# Tuning a minibinder against a DUF5675 domain

The target is a DUF5675 domain-containing protein from a Saprospiraceae bacterium.

Target sequence: MVIELQRLYRDGWTDGMIFIQGILLCRSIELKWANNERNVSCVPEGVYQVVIIQHPKFSECLQINGVKGRSGILVHVANDAQKELRGCIAPVFSLTGNGKGQHSRLALSYVIENLRISGEKEHYLKISSGNTHPRLS

Starting binder sequence: NIVFFKFKGEDDDSDGDSEGSGYSKKEKRKIRRDMYRLWKENKIPIIKDVKEMKKEFKKLVKKLQKKLNIKLNVEFHVIPVQ

A model of the two together, with the target as the first chain:
């Protein structure tokens, strides 16, 4: 199953929209783009394999595999990107500005259950933004 | 539109067993999965008219209550997308 994340880069954080099969499920929050620098940047755009895991800290979440130059990148629960993220992605149902959002646990559950309902063995995350990437503006 | 539901009395982003719903964490996950399967089958997320969407959601709640022989106490939320 392919999860599509469409980013909108802001001044100091990154907003997003999460789609499965063309249906908008929720929003997302991430750190700003900072040249893939560890702990301060969101991860590069591209297509990544994802796996549903039980994480010792974050419980049920998605593991993002194959991110060049990064490790431990997840889709996990968080409502404040600047306080709680170091390159990971947090789904949320609503954006409240400044890299914050609401209902992250419920939004993550909605994404994960859509993957499970599909019955498919492999899942992917496609990250894109169109023309709003900081290097294009 | 973005649509979701929550059990009445469920804390936002809480992962604990809330007394407000009367269901365990495991039971809530199963009910959510069954509801989300029904949503997909009935194309709830692509209904443009909010009144029609709420009407269809109520039908699915009744259907799930009968299927599982339970009483569901849920809140339905619609967030407009700009």
């Amino acid at each position: 199953m392919v999860i599509e994340l469409q980013r909108l880069y802001r001044d100091g954080w990154t907003d997003g929209m999460i789609f499965i099969q063309g249906i908008l499920l929720c929003r997302s929050i991430e750190l700003k783009w900072a040249n893939n620098e560890r702990n301060v940047s969101c991860v590069p755009e591209g297509v990544y394999q994802v796996v549903i895991i039980q994480h010792p800290k974050f419980s049920e979440c998605l593991q993002i595999n194959g991110v060049k130059g990064r490790s431990g990148i997840l889709v996990h629960v968080a409502n404040d990107a600047q306080k709680e993220l170091r390159g990971c992605i947090a789904p949320v149902f609503s954006l409240t500005g400044n890299g914050k959002g609401q209902h992250s646990r419920l939004a993550l559950s909605y994404v994960i259950e859509n993957l499970r309902i599909s019955g498919e063995k492999e899942h992917y995350l496609k990250i894109s933004s169109g023309n709003t990437h900081p290097r294009l503006s | 539109n973005i649509v979701f539901f929550k059990f009445k009395g469920e804390d936002d982003d809480s992962d604990g067993d809330s007394e407000g719903s009367g269901y365990s964490k495991k039971e809530k996950r199963k009910i959510r999965r069954d509801m989300y399967r029904l949503w997909k089958e009935n194309k709830i997320p692509i209904i443009k008219d909010v009144k029609e969407m709420k009407k269809e959601f109520k039908k699915l709640v009744k259907k799930l209550q009968k299927k599982l022989n339970i009483k569901l106490n849920v809140e339905f939320h619609v967030i407009p997308v700009q």

Every structure and outcome here reflects a computed view of the interface, not a laboratory measurement.

## Round 1

Do Ile2Val and Arg29Gln disrupt the binder's association with the target?

No, predicted association is about the same, so the starting design remains the reference, the best design so far. On the binder's first strand, Ile2 rests against the target's Leu24, Leu25, Cys26, Arg27 and Phe93, and the smaller valine keeps all but Leu25. In the first helix, Arg29 only grazes the target's Glu60 and Glu113, and glutamine makes no lasting contact. Little seems to depend on these lost contacts.

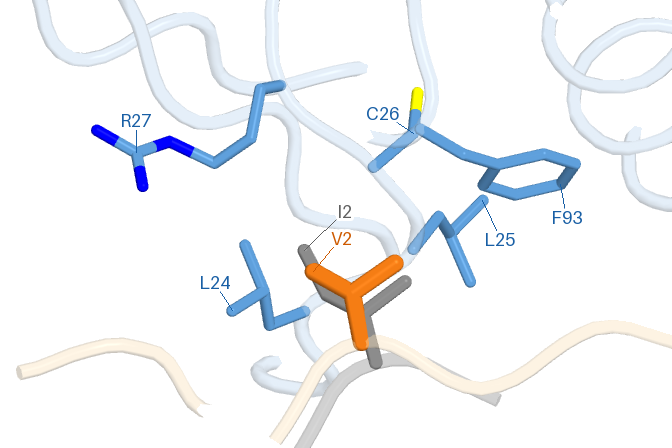
Ile2Val beside target Leu24 to Arg27 and Phe93, with the old side chain gray, the new one orange and target residues blue. Only one of the repeated predictions is pictured each time, with dashes for its possible hydrogen bonds; the text counts only contacts that most of the models share.

## Round 2

Is the Asp13Tyr, Tyr36Arg variant a stronger binder than the reference?

No, it is predicted to be far weaker. The binder's loop residue Asp13 hydrogen-bonds to target Asn79, while Tyr36, in the first helix, lies against target Tyr110 and Glu113. The variant cannot be placed reliably on the target, so its contacts are unknown. Either substitution could be responsible.

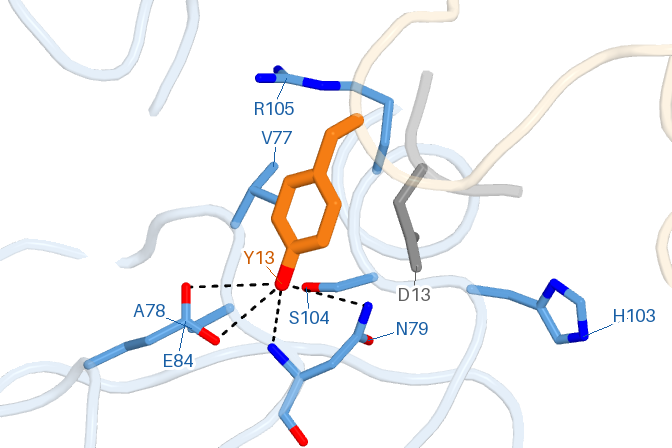
Asp13Tyr near target Asn79, His103 and Arg105.

## Round 3

Up, down or flat: how do Asp13Leu and Tyr36His affect binding?

Sharply down, in the prediction, and again no trustworthy binding arrangement emerges. Leucine cannot reproduce the side-chain hydrogen bond to target Asn79, and histidine offers target Tyr110 a smaller, more polar ring. The same two binder positions change together, so their effects remain entangled.

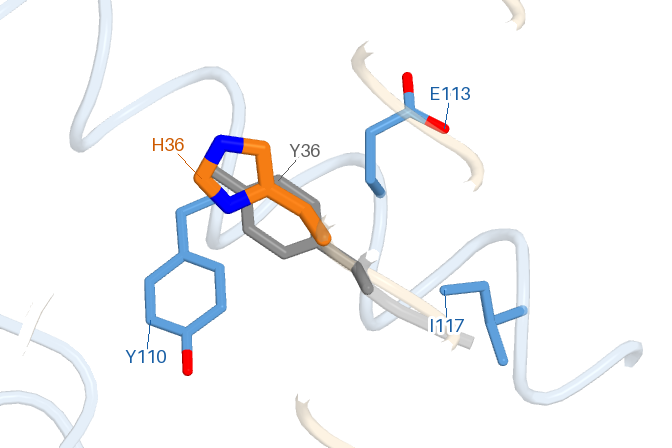
Tyr36His, laid onto the earlier design's pose, with target Tyr110, Glu113 and Ile117.

## Round 4

Does Phe4Leu disrupt association with the target?

Yes, predicted association suffers. Phe4, on the binder's first strand, nestles against the target's Phe93, His103 and Leu106, and leucine reaches the same residues. The difference may lie in the quality of the fit, since a broad, flat ring can cover aromatic neighbours better than a branched side chain.

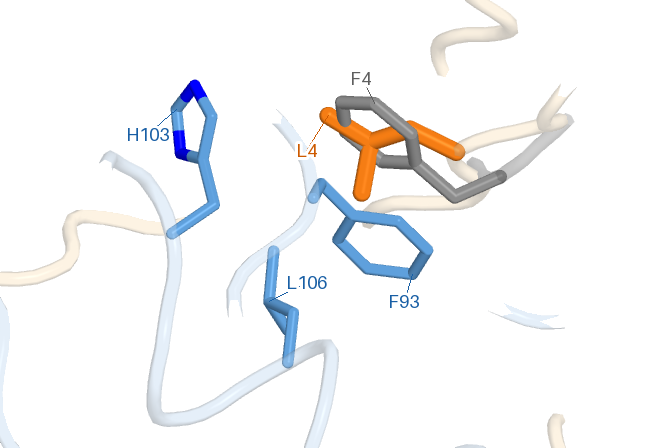
Phe4Leu with target Phe93, His103 and Leu106.

## Round 5

Does the Phe4Ile, Lys40Arg variant bind more strongly than the reference?

No, modelled binding is weaker. Isoleucine keeps target Phe93 and His103 but loses Leu106. In the binder's first helix, Lys40 only brushes target Gln21 and Ile117, whereas arginine hydrogen-bonds to Gln21. Given the leucine result, losing the ring at position 4 is a plausible cause, though arginine may contribute.

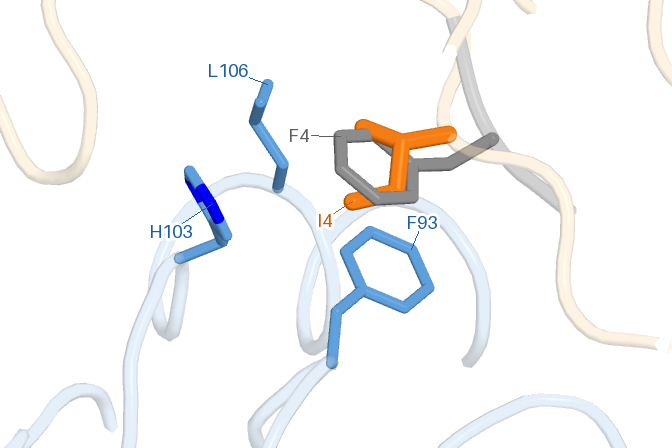
Phe4Ile with target Phe93, His103 and Leu106.

## Round 6

Does Arg33Asp send binding up or down, or leave it flat?

Down, by prediction. Arg33, in the binder's first helix, forms a salt bridge with target Glu113 and leans on Ile117, although it also sits near the positive Arg116. Aspartate gives up both favorable contacts and puts a negative charge beside Glu113, probably turning attraction into repulsion.

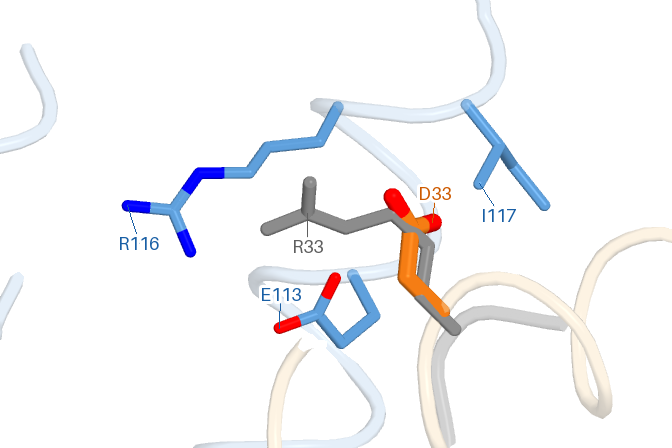
Arg33Asp with target Glu113, Arg116 and Ile117.

## Round 7

Do Phe4Trp and Arg33His disrupt association?

No, they are predicted to promote it, and this variant becomes the reference. Tryptophan presents a larger ring system to the target's Phe93, His103 and Leu106. Histidine replaces the salt bridge to target Glu113 with a hydrogen bond, keeps Ile117 and, being mostly uncharged, avoids the like-charge pairing with Arg116. The binder's Arg29 also gains a salt bridge to Glu113. This round alone cannot divide the credit.

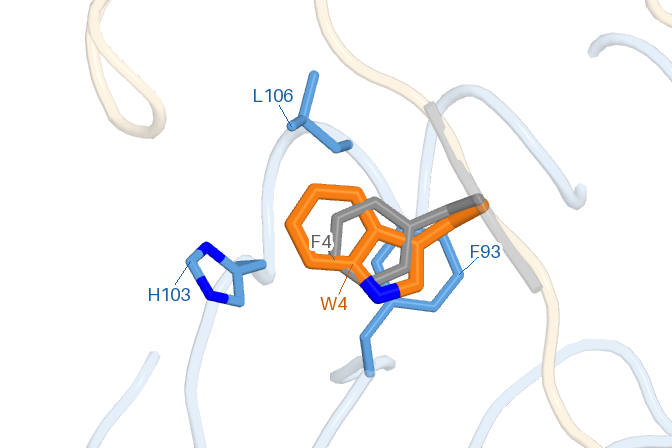
Phe4Trp with target Phe93, His103 and Leu106.

## Round 8

Is the Ile2Glu, Asp12Gln variant a stronger binder than the reference?

No, it is expected to be much weaker, and it has no dependable placement on the target. Glutamate would bring a charge to the largely nonpolar patch around target Leu24 and Phe93. Glutamine replaces a loop aspartate that touches and hydrogen-bonds to target His103. Either could be costly.

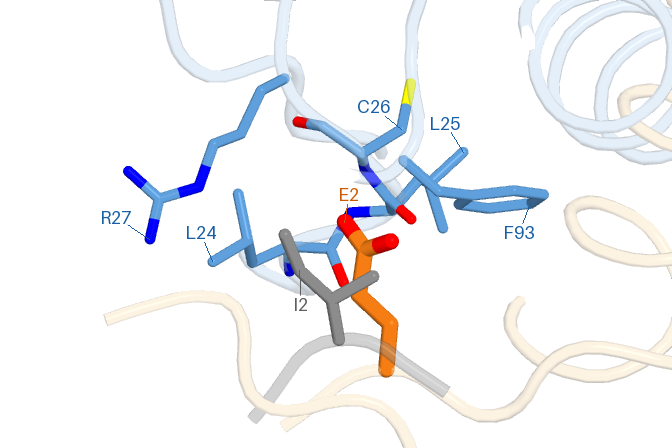
Ile2Glu, laid onto the earlier design's pose, with target Leu24 to Arg27 and Phe93.

## Round 9

Up, down or flat: what do Trp39Phe and Glu56Leu do to binding?

Predicted binding goes up, and both mutations enter the reference. In the binder's first helix, Trp39 hydrogen-bonds to target Tyr110, which phenylalanine only skims. Position 56, in the second helix, has no persistent target contact before or after. Elsewhere, binder Ile79 gains contact with target Ser94, and binder Arg29 loses its salt bridge to target Glu113. These contacts do not readily explain the gain.

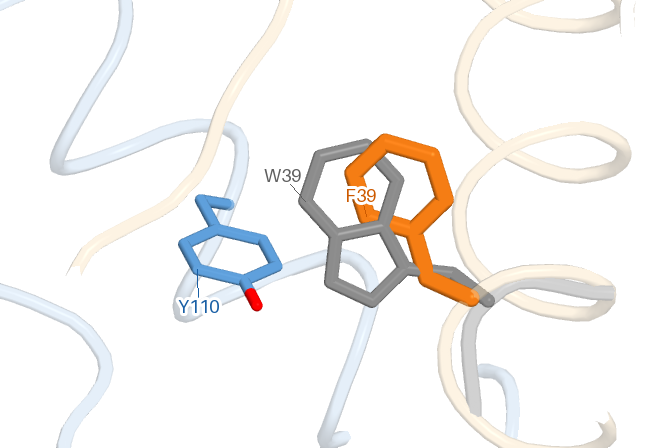
Trp39Phe beside target Tyr110.

## Round 10

Does the reversion His33Arg disrupt association?

Yes, modelled association weakens, so histidine stays. His33 hydrogen-bonds to target Glu113 and fits against Arg116 and Ile117. Arginine restores the salt bridge and keeps Ile117, but again brings positive charge near Arg116. Meanwhile, binder Asp12 gains target Leu106 and binder Ile2 loses target Arg27.

This round isolates histidine's advantage. With oppositely charged target residues flanking the site, a neutral hydrogen-bonding side chain appears to suit it better than either arginine or aspartate.

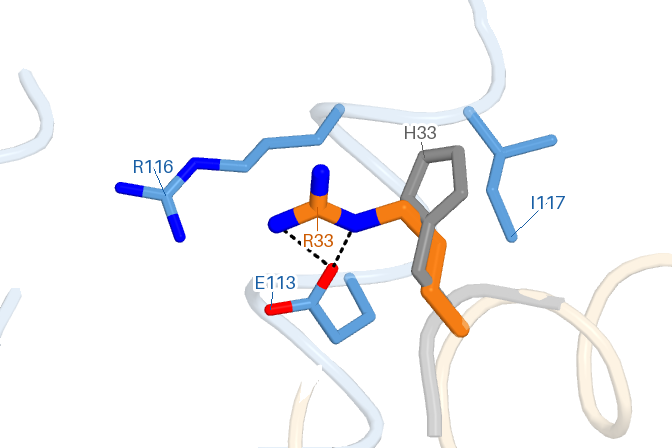
His33Arg with target Glu113, Arg116 and Ile117.

## Round 11

Is the Asn1Gln variant a stronger binder than the reference?

No, the two are roughly equivalent in prediction, and the reference stands. At the binder's N-terminus, both amides only brush target Leu24, so the extra length probably has little to act on. Binder Ile79 loses contact with target Ser94 at no evident cost.

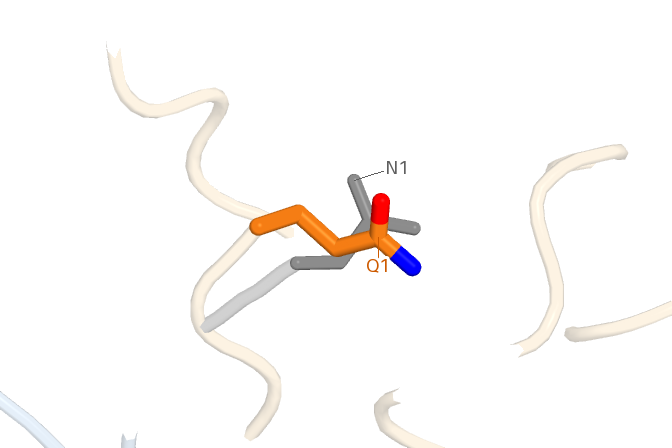
Asn1Gln, with no target residue close enough to draw.

## Round 12

Do Trp4Tyr and Phe39Leu move binding up, down or not at all?

Down, as computed. In this reference, Trp4 lies against target Phe93 and His103, while tyrosine meets Phe93 and Leu106. Leucine gives up Phe39's faint contact with target Tyr110, and binder Ile79 slips away from target Ser94. Losing His103 may matter, but neither mutation can be blamed alone.

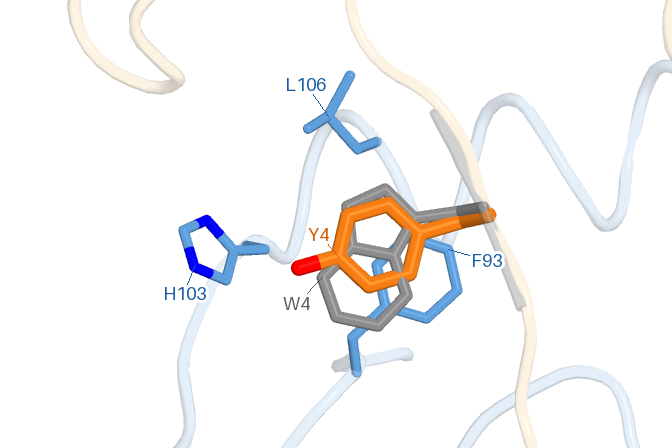
Trp4Tyr with target Phe93, His103 and Leu106.

## Round 13

Do Asp15Glu and Arg29Lys disrupt association?

No, predicted association is essentially unaffected, and neither is kept. In the binder's loop, Asp15 grazes target Arg105, while glutamate hydrogen-bonds to target Ser59. Arg29 sits near the like-charged target Arg116, whereas lysine lightly touches target Glu60. Both swaps preserve charge and seem merely to rearrange peripheral contacts.

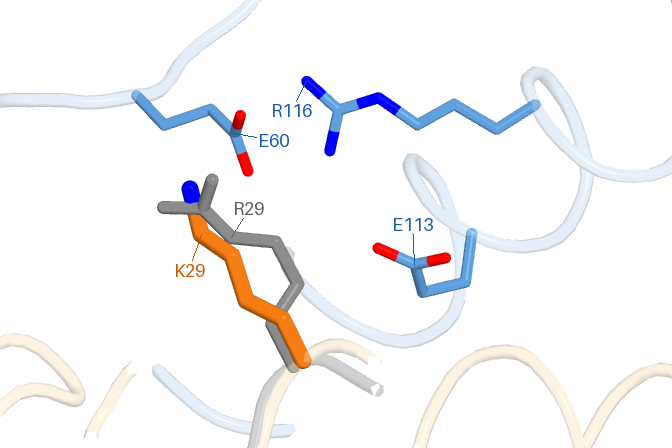
Arg29Lys with target Glu60, Glu113 and Arg116.

## Round 14

Does the Tyr36Phe, Lys40Arg variant bind more strongly than the reference?

No, it is predicted to be weaker. Phenylalanine lacks the hydroxyl but retains contact with target Tyr110 and Glu113. Arginine turns Lys40's glancing contacts into hydrogen bonds with target Gln21 and the backbone of Asn114. The contacts leave the decline unexplained, and show that added hydrogen bonds need not improve a design.

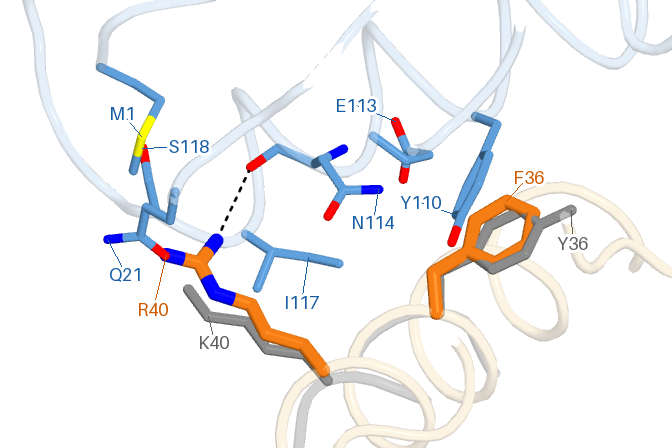
Tyr36Phe and Lys40Arg with target residues including Gln21, Tyr110, Glu113 and Asn114.

## Round 15

Up, down or flat: how do Arg37Glu and Pro45Val affect binding?

The prediction goes down. Position 37, in the binder's first helix, still meets target Ile117, and position 45, in the following loop, still meets target Ile23. Binder Ile79 loses target Ser94, but that was harmless in round 11. The charge reversal or the loss of proline's rigidity could be the cause.

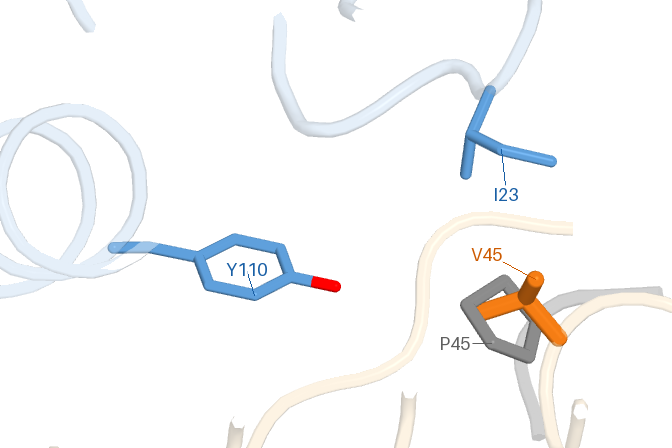
Pro45Val with target Ile23 and Tyr110.

## Round 16

Do Glu10Tyr and Pro45Arg disrupt association?

Yes, severely in the prediction, leaving no credible bound arrangement. The binder's loop residue Glu10 has only marginal contact with target Leu106, while Pro45 sits against target Ile23. A long, charged arginine may suit that nonpolar spot poorly, although the bulky tyrosine could also be at fault.

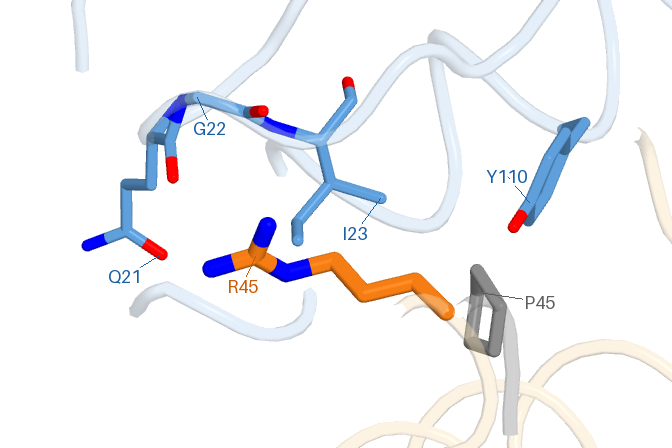
Pro45Arg, laid onto the earlier design's pose, with target Gln21, Gly22, Ile23 and Tyr110.

## Round 17

Is the Phe76Leu variant a stronger binder than the reference?

Yes, it is predicted to be stronger and becomes the reference. Neither side chain at this position on the binder's second strand makes sustained target contact, and binder Ile2 even loses target Leu25. The contacts do not account for the gain, which may come indirectly from the binder's own packing.

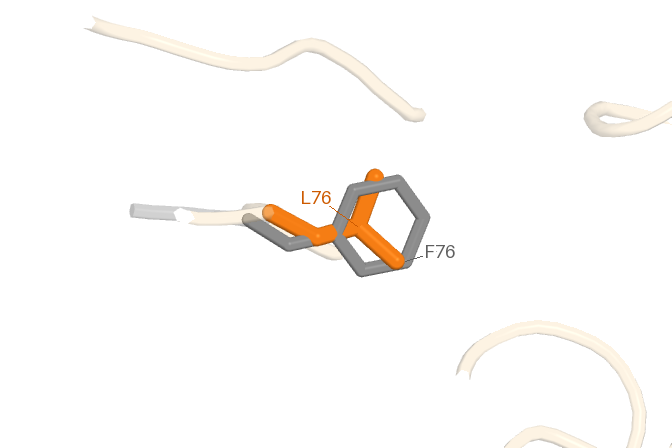
Phe76Leu, with no target residue close enough to draw.

## The resulting design

The best design carries Phe4Trp, Arg33His, Trp39Phe, Glu56Leu and Phe76Leu. It is predicted to bind far better than the starting design, with a confidently modelled interface.

Final binder sequence: NIVWFKFKGEDDDSDGDSEGSGYSKKEKRKIRHDMYRLFKENKIPIIKDVKEMKKLFKKLVKKLQKKLNIKLNVELHVIPVQ

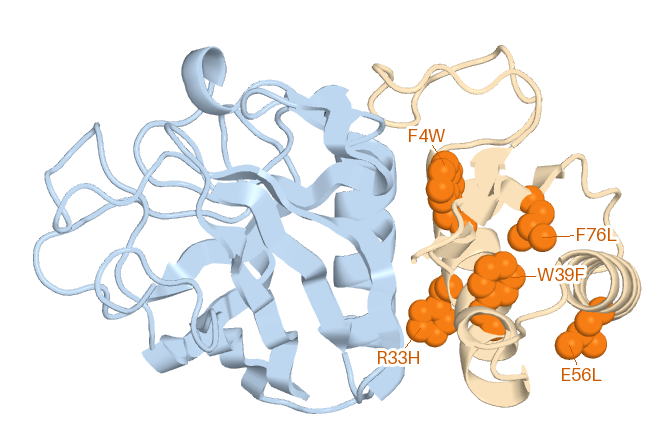
The final complex, with the target pale blue, the binder pale orange and side chains that differ from the start as orange spheres.

## What does this target want from a binder?

The predictions favor nonpolar side chains against the target's strands. Binder position 2, where isoleucine or valine serves, covers target Leu24, Cys26 and Phe93, supported by binder Ile79 and Val81. Position 4 favors an aromatic ring against target Phe93 and His103. The best design uses tryptophan, though that mutation was never tested alone.

Against the target's helical face, the clearest preference is for histidine at binder position 33, hydrogen-bonding to target Glu113 without adding charge beside Arg116. The predictions also favor keeping binder Tyr36 against target Tyr110, Arg37 against Ile117, Lys40 near Gln21 and Pro45 against Ile23. The same goes for the binder's acidic loop, where Asp12 hydrogen-bonds to target His103 and Glu10 ends up in a salt bridge with target Arg105. Evidence for these retained residues comes only from paired mutations.

The predictions argue against aliphatic residues at binder position 4, either charge at 33 and, less certainly, charges at 2 or 45 and the replacement of Asp13. Conservative changes at 1, 15 and 29 make little difference, while Phe76Leu shows that positions without direct target contact also deserve attention.